Scientist: The target is the biliverdin-producing heme oxygenase from Chitiniphilus: MSHDSLRARLRHATAPYHARVDACFSVFDLGSVEGYRAFLAAHAAALWPLELGLEAAGVENLLTDWPARRRRGALARDLVRLGMAPPDDGGVVPLRLTDAAECWGALYTLEGSRLGGTVLARRVATAPVLAGCLDYLSHGAGQALWPGFVAQLELAAARLPWPAICVGACAAFEIFDVAAHNTIDSATPHLAGSTS

The starting binder is a nanobody, numbered sequentially along its chain: DVQLVESGGGLVQPGGSLRLSCAASGRTSSIKSMGWFRQAPGKEREFIGAIHIRWGYAYYALSEKGRFTISRDNSKNTLYLQMNSLRPEDTAVYYCAAGPGLRLRKEELVDYWGQGTLVTVSS

Here is the predicted structure of the unmutated complex.
């Protein structure tokens, strides 16, 4: 039964982490240039270490269409269009991923994020000045990347240790959470040591 | 129990550089993140940056404008803070911190503190 699948197990186990990440990122005003810049900067702070870490761990041996799935190129283009310098690959320390189970977990979190991207892209597009800066959020639209990922996940990861898969997925969500909080805290003018 | 021992503090001229070290010992398997805070005279302790030991993910208080870099030597359980282009406003006691989770930005998330090392940037 498909609802007993590894995908379904991951969805259940990561739901609290997913909810926290959604709450963190909801504070960015996606209808404004400054809010969208901050949103993309926070995503970049998480995406580069994760994608470079997956690549250093040999992700192309796990997920055969990885080159078509990675998104940091699209994010870099959007950042440049918004007047920001994207991270340089050589200047970012890759996340230390040590086994295939952790990688599949992190991939679940990254590929699952596509499902909300098209909704957010439509919101951002209502601001005409931002309509040309949607390469990241709309990446892979119309290409059925998520169903293809789920098929590969169920085939390849079912034999791997569940605890390590779960740890990898949760870690990826937590890295986005930290990136969002760090960006938010740096964007507010200094009332350092907020009393609350 | 975990012990954190900072070293490398001292007197440095404005515009200079300094590297601080923090050696971790004891039950280090109980910590997942290490980081740096500082406290200038008369001010509250403020976050500088942290790194997750397992994942190697580093993040910083963005107000530092890239002058400070955190790194870790996993083989020696040693955390570093490289400080460049130092200014008199950087004068503070610098604290090594460690905790059980990924986030270390707030003091309530810190389980272990070092004794602190004084950095003085002379005017």
């Amino acid at each position: 039964m498909s609802h007993d699948s590894l995908r379904a197990r991951l969805r259940h186990a990561t739901a609290p982490y997913h909810a926290r990440v959604d709450a963190c990122f909801s504070v960015f005003d996606l209808g404004s240039v400054e809010g969208y810049r901050a949103f993309l900067a926070a995503h970049a702070a998480a995406l580069w270490p994760l994608e470079l870490g997956l690549e250093a761990a040999g992700v192309e041996n796990l997920l055969t269409d990885w080159p078509a799935r990675r998104r940091r190129g699209a994010l870099a283009r959007d950042l440049v269009r918004l007047g920001m310098a994207p991270p340089d690959d050589g200047g970012v320390v890759p996340l230390r991923l040590t086994d295939a189970a952790e990688c599949w977990g992190a991939l679940y979190t990254l590929e699952g994020s596509r499902l909300g991207g098209t909704v957010l892209a439509r919101r951002v597009a209502t601001a005409p000045v931002l309509a040309g800066c949607l390469d990241y959020l709309s990446h892979g639209a119309g290409q059925a990347l998520w169903p293809g990922f789920v098929a590969q996940l169920e085939l390849a990861a079912a034999r791997l240790p569940w605890p390590a898969i779960c740890v990898g997925a949760c870690a990826a969500f937590e890295i986005f959470d930290v990136a969002a909080h760090n960006t938010i805290d740096s964007a507010t003018p200094h009332l350092a040591g907020s009393t609350s | 129990d975990v012990q954190l021992v900072e070293s490398g503090g001292g007197l440095v001229q404005p515009g200079g550089s300094l590297r601080l070290s923090c050696a971790a010992s004891g039950r280090t398997s109980s910590i997942k993140s290490m980081g740096w805070f500082r406290q200038a005279p008369g001010k509250e302790r403020e976050f500088i940056g942290a790194i997750h030991i397992r994942w190697g993910y580093a993040y910083y208080a963005l107000s530092e404008k890239g002058r400070f870099t955190i790194s870790r030597d996993n083989s020696k359980n040693t955390l570093y803070l490289q400080m460049n282009s130092l200014r008199p406003e950087d004068t503070a006691v610098y604290y090594c911190a460690a905790g059980p989770g990924l986030r270390l930005r707030k003091e309530e998330l810190v389980d272990y503190w070092g004794q602190g090392t004084l950095v003085t940037v002379s005017s």

Where do they meet?

Colleague: Every structure and binding verdict here comes from computation, not measurement. The binder's CDR2 sets W55 against target L95, L97, V167 and A171, Y57 against target P49, L95, I175 and V178, and Y59 against target V178 and N182. CDR3 follows a target helix from E174 to D185.

Scientist: Does A to L at position 58 cost us any binding?

Colleague: No, predicted binding improves, and this becomes the working design. The alanine in CDR2 has no stable contact, while leucine just grazes target V93. Longer reach may help, though the contact is slim evidence.

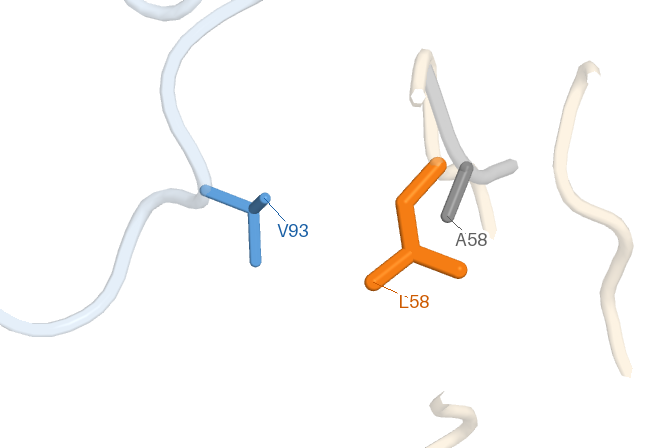
A to L at position 58 beside target V93, with the old side chain gray, the new one orange and target residues blue. Only one of the repeated predictions is pictured each time, with dashes for its possible hydrogen bonds; the description keeps to bonds found in a majority of the models.

Scientist: What is the impact of L to I at position 102 with R to T at position 103?

Colleague: Predicted binding falls sharply, so both are dropped. Isoleucine keeps leucine's contacts with target E174 and V178, but threonine loses arginine's packing against target V178 and H181 and its hydrogen bond to H181. That loss is a plausible cause, though neither change is isolated.

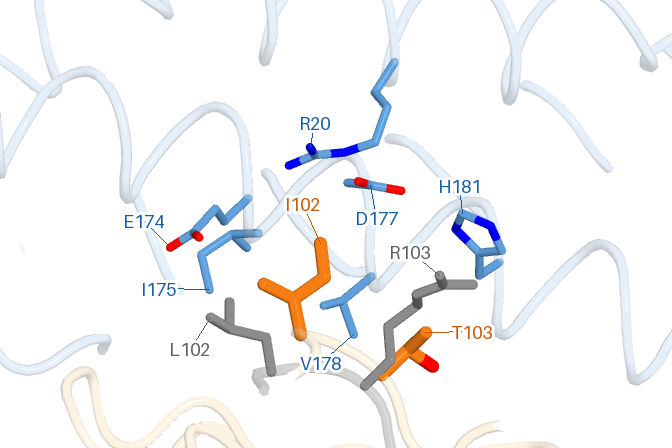
L to I at position 102 and R to T at position 103, near target E174, V178 and H181.

Scientist: Does Y to H at position 59 bind more tightly or more loosely than the working design?

Colleague: More loosely, by prediction, so tyrosine stays. Both rings rest on target V178 and N182, and binder L58 now settles against target V93. The contacts don't explain the decline; perhaps the smaller, more polar histidine covers the helix less well.

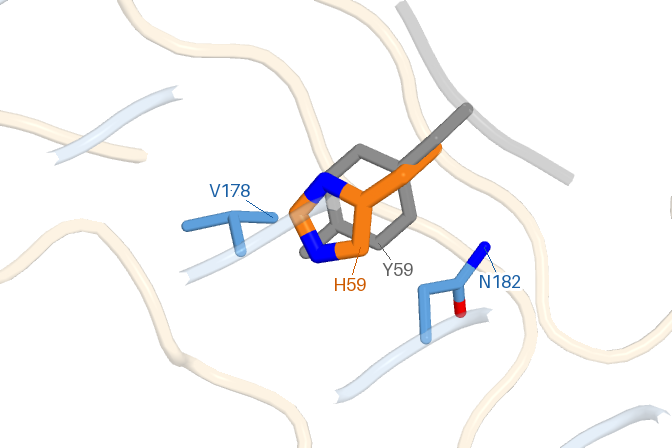
Y to H at position 59, with target V178 and N182.

Scientist: If the binder carried L to R at position 58 and L to P at position 102, would binding get stronger?

Colleague: Yes, it is predicted to, and both enter the working design. Arginine lies against target V93, which leucine only brushed. Proline keeps target E174 but gives up V178, while binder R103 trades its hydrogen bond to target H181 for a salt bridge with D177. Proline may stiffen CDR3 usefully, but either change could be responsible.

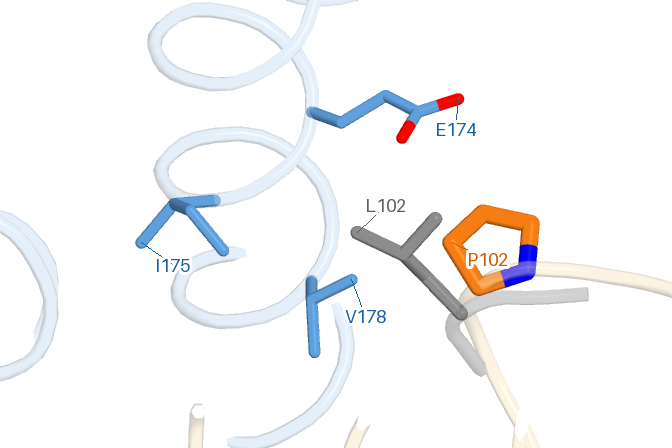
L to P at position 102, with target E174, I175 and V178.

Scientist: Would binding suffer from R to L at position 58 with P to R at position 100?

Colleague: No, it is expected to hold steady, and the working design stands. Leucine also meets target V93 here, suggesting that contact needs no charge. Neither residue at binder position 100 engages the target. Elsewhere, binder I53 and R54 lose backbone hydrogen bonds to target R96, while binder H52 gains a hydrogen bond to target E174.

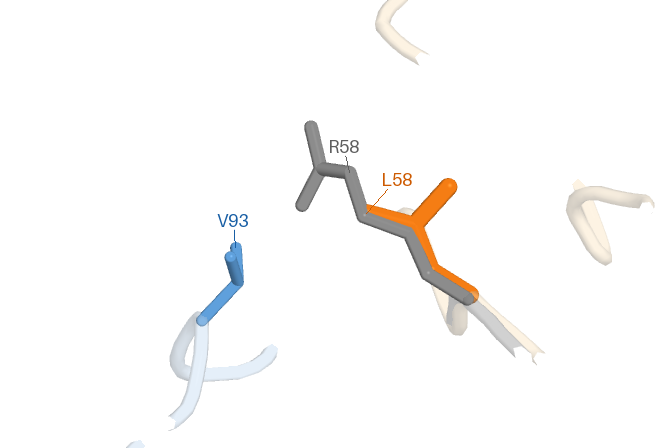
R to L at position 58, with target V93.

Scientist: Is there a cost to E to Y at position 108?

Colleague: None is predicted, but no gain either, so glutamate stays. Neither side chain holds a target contact, although binder P102 picks up target V178.

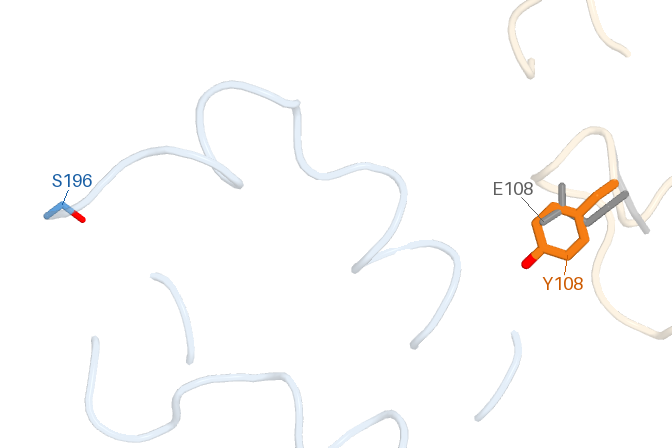
E to Y at position 108, with target S196.

Scientist: How does Y to L at position 57 affect binding strength?

Colleague: Predicted strength decreases, so we keep tyrosine. Leucine still touches target P49, I175 and V178, but loses A45 and L95, including the hydrogen bond to the A45 backbone. This hollow seems to suit a broad ring tipped with a hydroxyl.

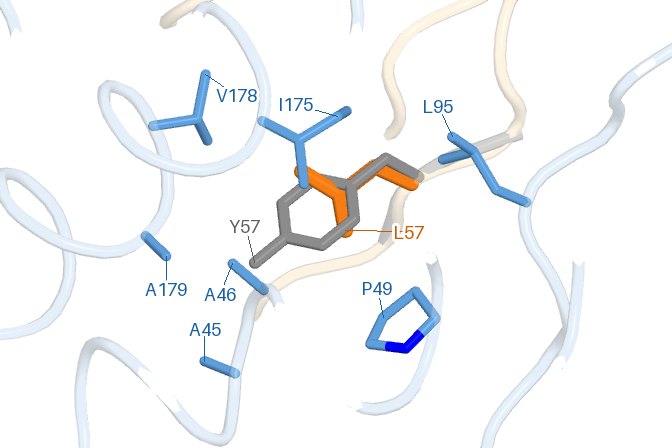
Y to L at position 57, among target A45, P49, L95, I175 and V178.

Scientist: With G to W at position 56 and Y to I at position 57, is binding tighter or looser?

Colleague: Far looser in the prediction, and neither is kept. Before, glycine skims target R96 and tyrosine bonds to target A45; afterward, the new residues cannot be placed reliably. Crowding from tryptophan and loss of the tyrosine are both possible causes.

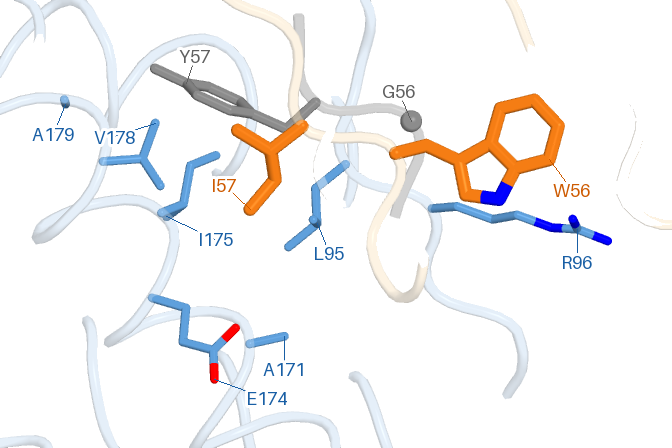
G to W at position 56 and Y to I at position 57, with target L95, R96, I175 and V178.

Scientist: Would W to Y at position 55 with R to N at position 105 strengthen binding?

Colleague: No, modelled binding stays about the same, so neither carries forward. Tyrosine retains target L95, L97, A171 and the backbone bond with R96, but loses E102 and V167. Asparagine replaces arginine's contacts along target N182, D185 and S186 with a hydrogen bond to D185, and binder R103 loses its salt bridge. A smaller aromatic at 55 appears adequate in this pairing.

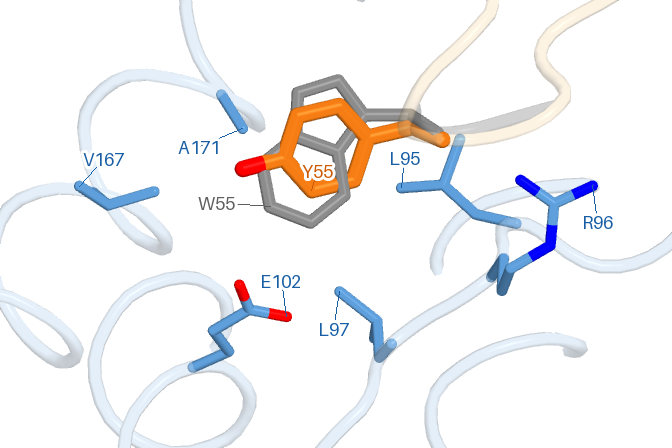
W to Y at position 55, with target L95, R96, L97 and A171.

Scientist: If the next step were E to R at position 108, would binding suffer?

Colleague: No, it is predicted to hold, and the working design is unchanged. Unlike glutamate, arginine reaches target T195 and hydrogen bonds to its backbone. That residue is near the chain's end, where mobility may make a contact worth little.

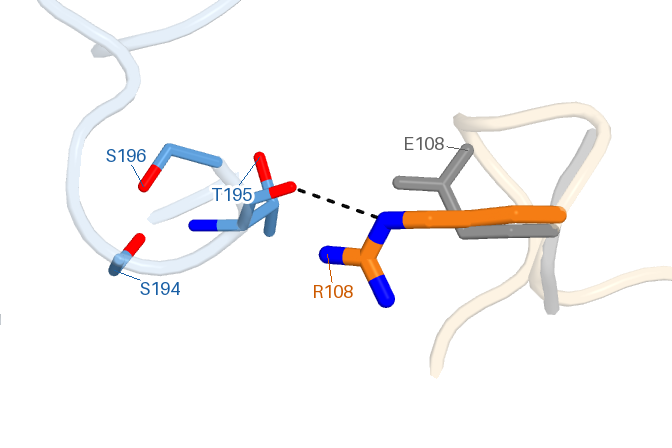
E to R at position 108, with target S194, T195 and S196.

Scientist: Do we lose anything with R to T at position 105?

Colleague: Computed binding holds without improving, so arginine remains. Threonine gives up hydrogen bonds to target N182 and S186, but still touches N182 and bonds to D185. The backbone of binder L62 also bonds to target S186, which may compensate.

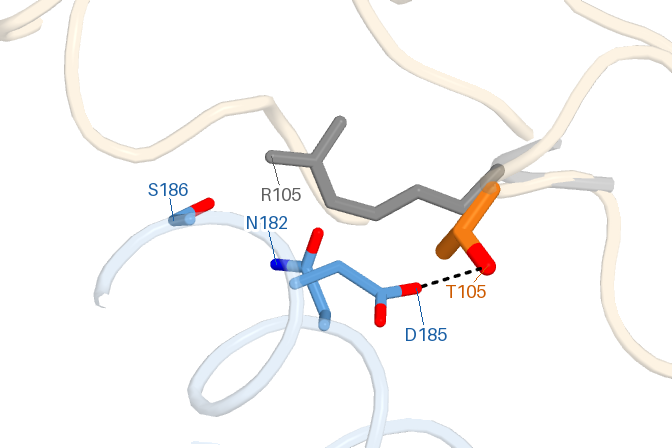
R to T at position 105, with target N182, D185 and S186.

Scientist: What does R to P at position 54 do to binding?

Colleague: Predicted strength is essentially unaffected, and the change is set aside. Proline loses arginine's salt bridge with target E102 and backbone bond to R96. Neighbors shift too: binder H52 gains target E174, while binder W55 trades target E102 and V167 for L50. The salt bridge seems dispensable or replaceable.

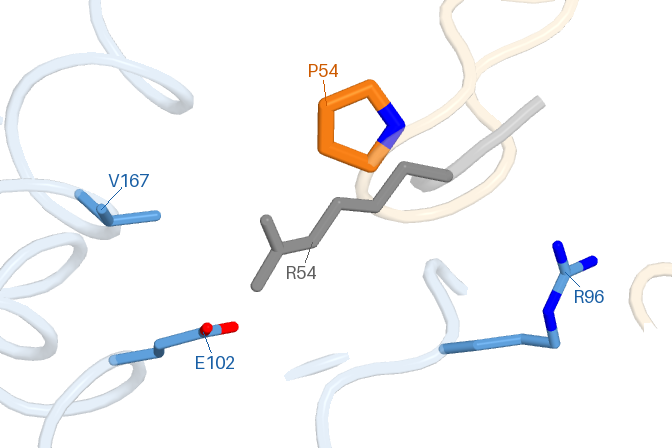
R to P at position 54, with target R96, E102 and V167.

Scientist: Does R to F at position 103 tighten or loosen binding?

Colleague: Neither; it is predicted to bind about as well, so arginine stays. Phenylalanine forfeits the salt bridge with target D177, but still covers V178 and H181 and adds N182. Given the earlier threonine variant, bulk against this helix may matter more than charge.

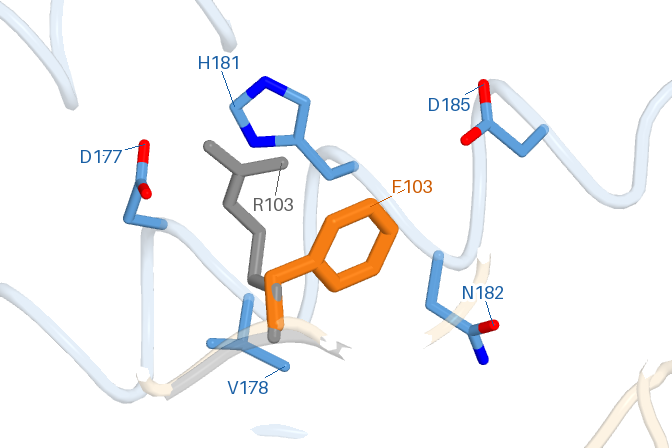
R to F at position 103, with target D177, V178, H181 and N182.

Scientist: Would binding get stronger with I to L at position 53 and E to K at position 108?

Colleague: No, expected binding is much the same, and neither is adopted. Leucine only brushes target R96, where isoleucine made a backbone hydrogen bond. Lysine, like glutamate, finds no lasting partner. Binder R72 comes near the similarly charged target R96, with no evident net penalty.

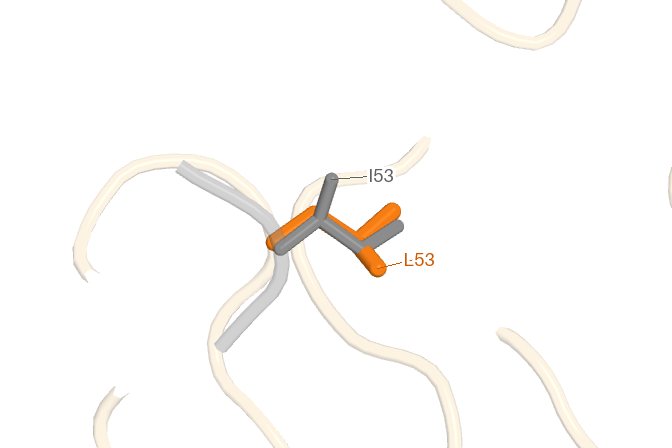
I to L at position 53, with no target residue close enough to draw.

Scientist: Would Y to S at position 59 hurt binding?

Colleague: Yes, predicted binding suffers, so tyrosine remains. Serine hydrogen bonds to target N182 but loses the ring's packing there and on V178. Binder Y60 also loses its backbone bond to target N182, and binder R105 its bond to target S186. A small polar group apparently cannot replace the ring.

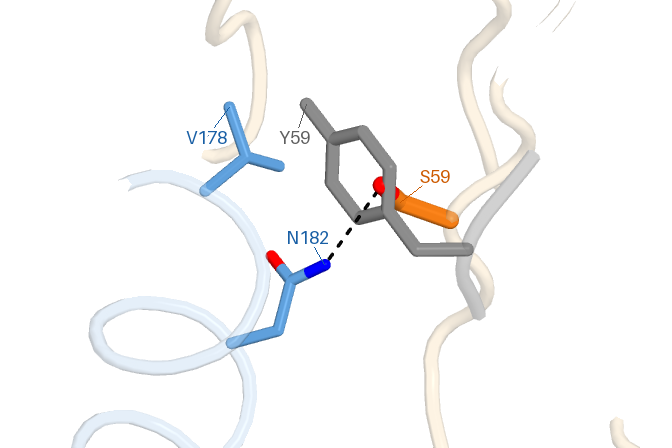
Y to S at position 59, with target V178 and N182.

Scientist: Does Y to L at position 59 with K to R at position 106 cost us binding?

Colleague: Yes, a great deal in the prediction, so both are dropped. Leucine still touches target V178 and N182. Arginine keeps lysine's salt bridge with target D185 but no longer packs against it. These contacts don't explain so large a fall. It fits a preference for tyrosine at 59, though the change at 106 may contribute.

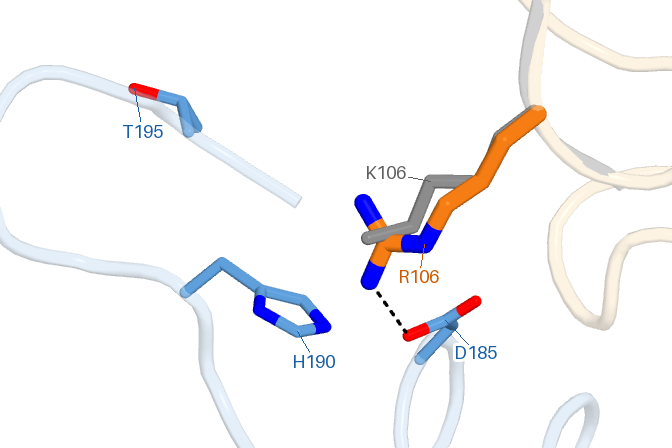
K to R at position 106, with target D185, H190 and T195.

Scientist: Which design comes out best overall?

Colleague: The one with A to R at position 58 and L to P at position 102, predicted to bind far better than the start, with a confidently modelled interface: DVQLVESGGGLVQPGGSLRLSCAASGRTSSIKSMGWFRQAPGKEREFIGAIHIRWGYRYYALSEKGRFTISRDNSKNTLYLQMNSLRPEDTAVYYCAAGPGPRLRKEELVDYWGQGTLVTVSS

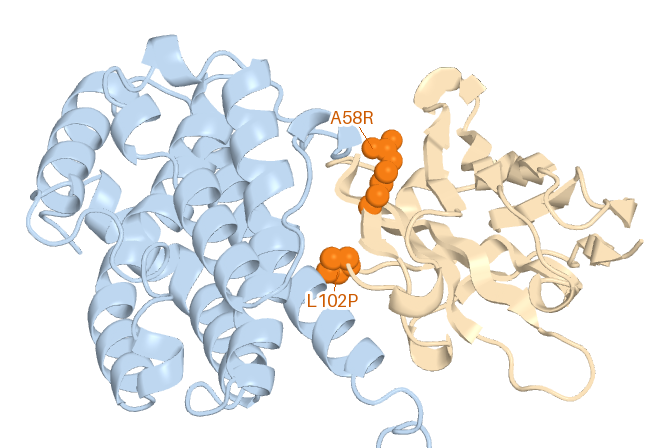
The final complex, with the target pale blue, the binder pale orange and side chains that differ from the start as orange spheres.

Scientist: So what does this target want from a binder?

Colleague: The predictions favor an aromatic CDR2: tyrosine at 57 reaching the target's A45 backbone, tyrosine at 59 over target V178 and N182, and a ring at 55 against target L95 and L97. They also favor a side chain at 58 long enough to reach target V93. In CDR3, they favor proline at 102, at least alongside the change at 58, and a large residue at 103 over target V178 and H181.

Binder positions 53, 54, 105 and 108 tolerate the substitutions tried, without predicted gain. The clearest thing to avoid is replacing Y57 or Y59 with smaller residues. Tryptophan at 56, isoleucine at 102, threonine at 103 and arginine at 106 are suspect too, though each appears only in a paired change.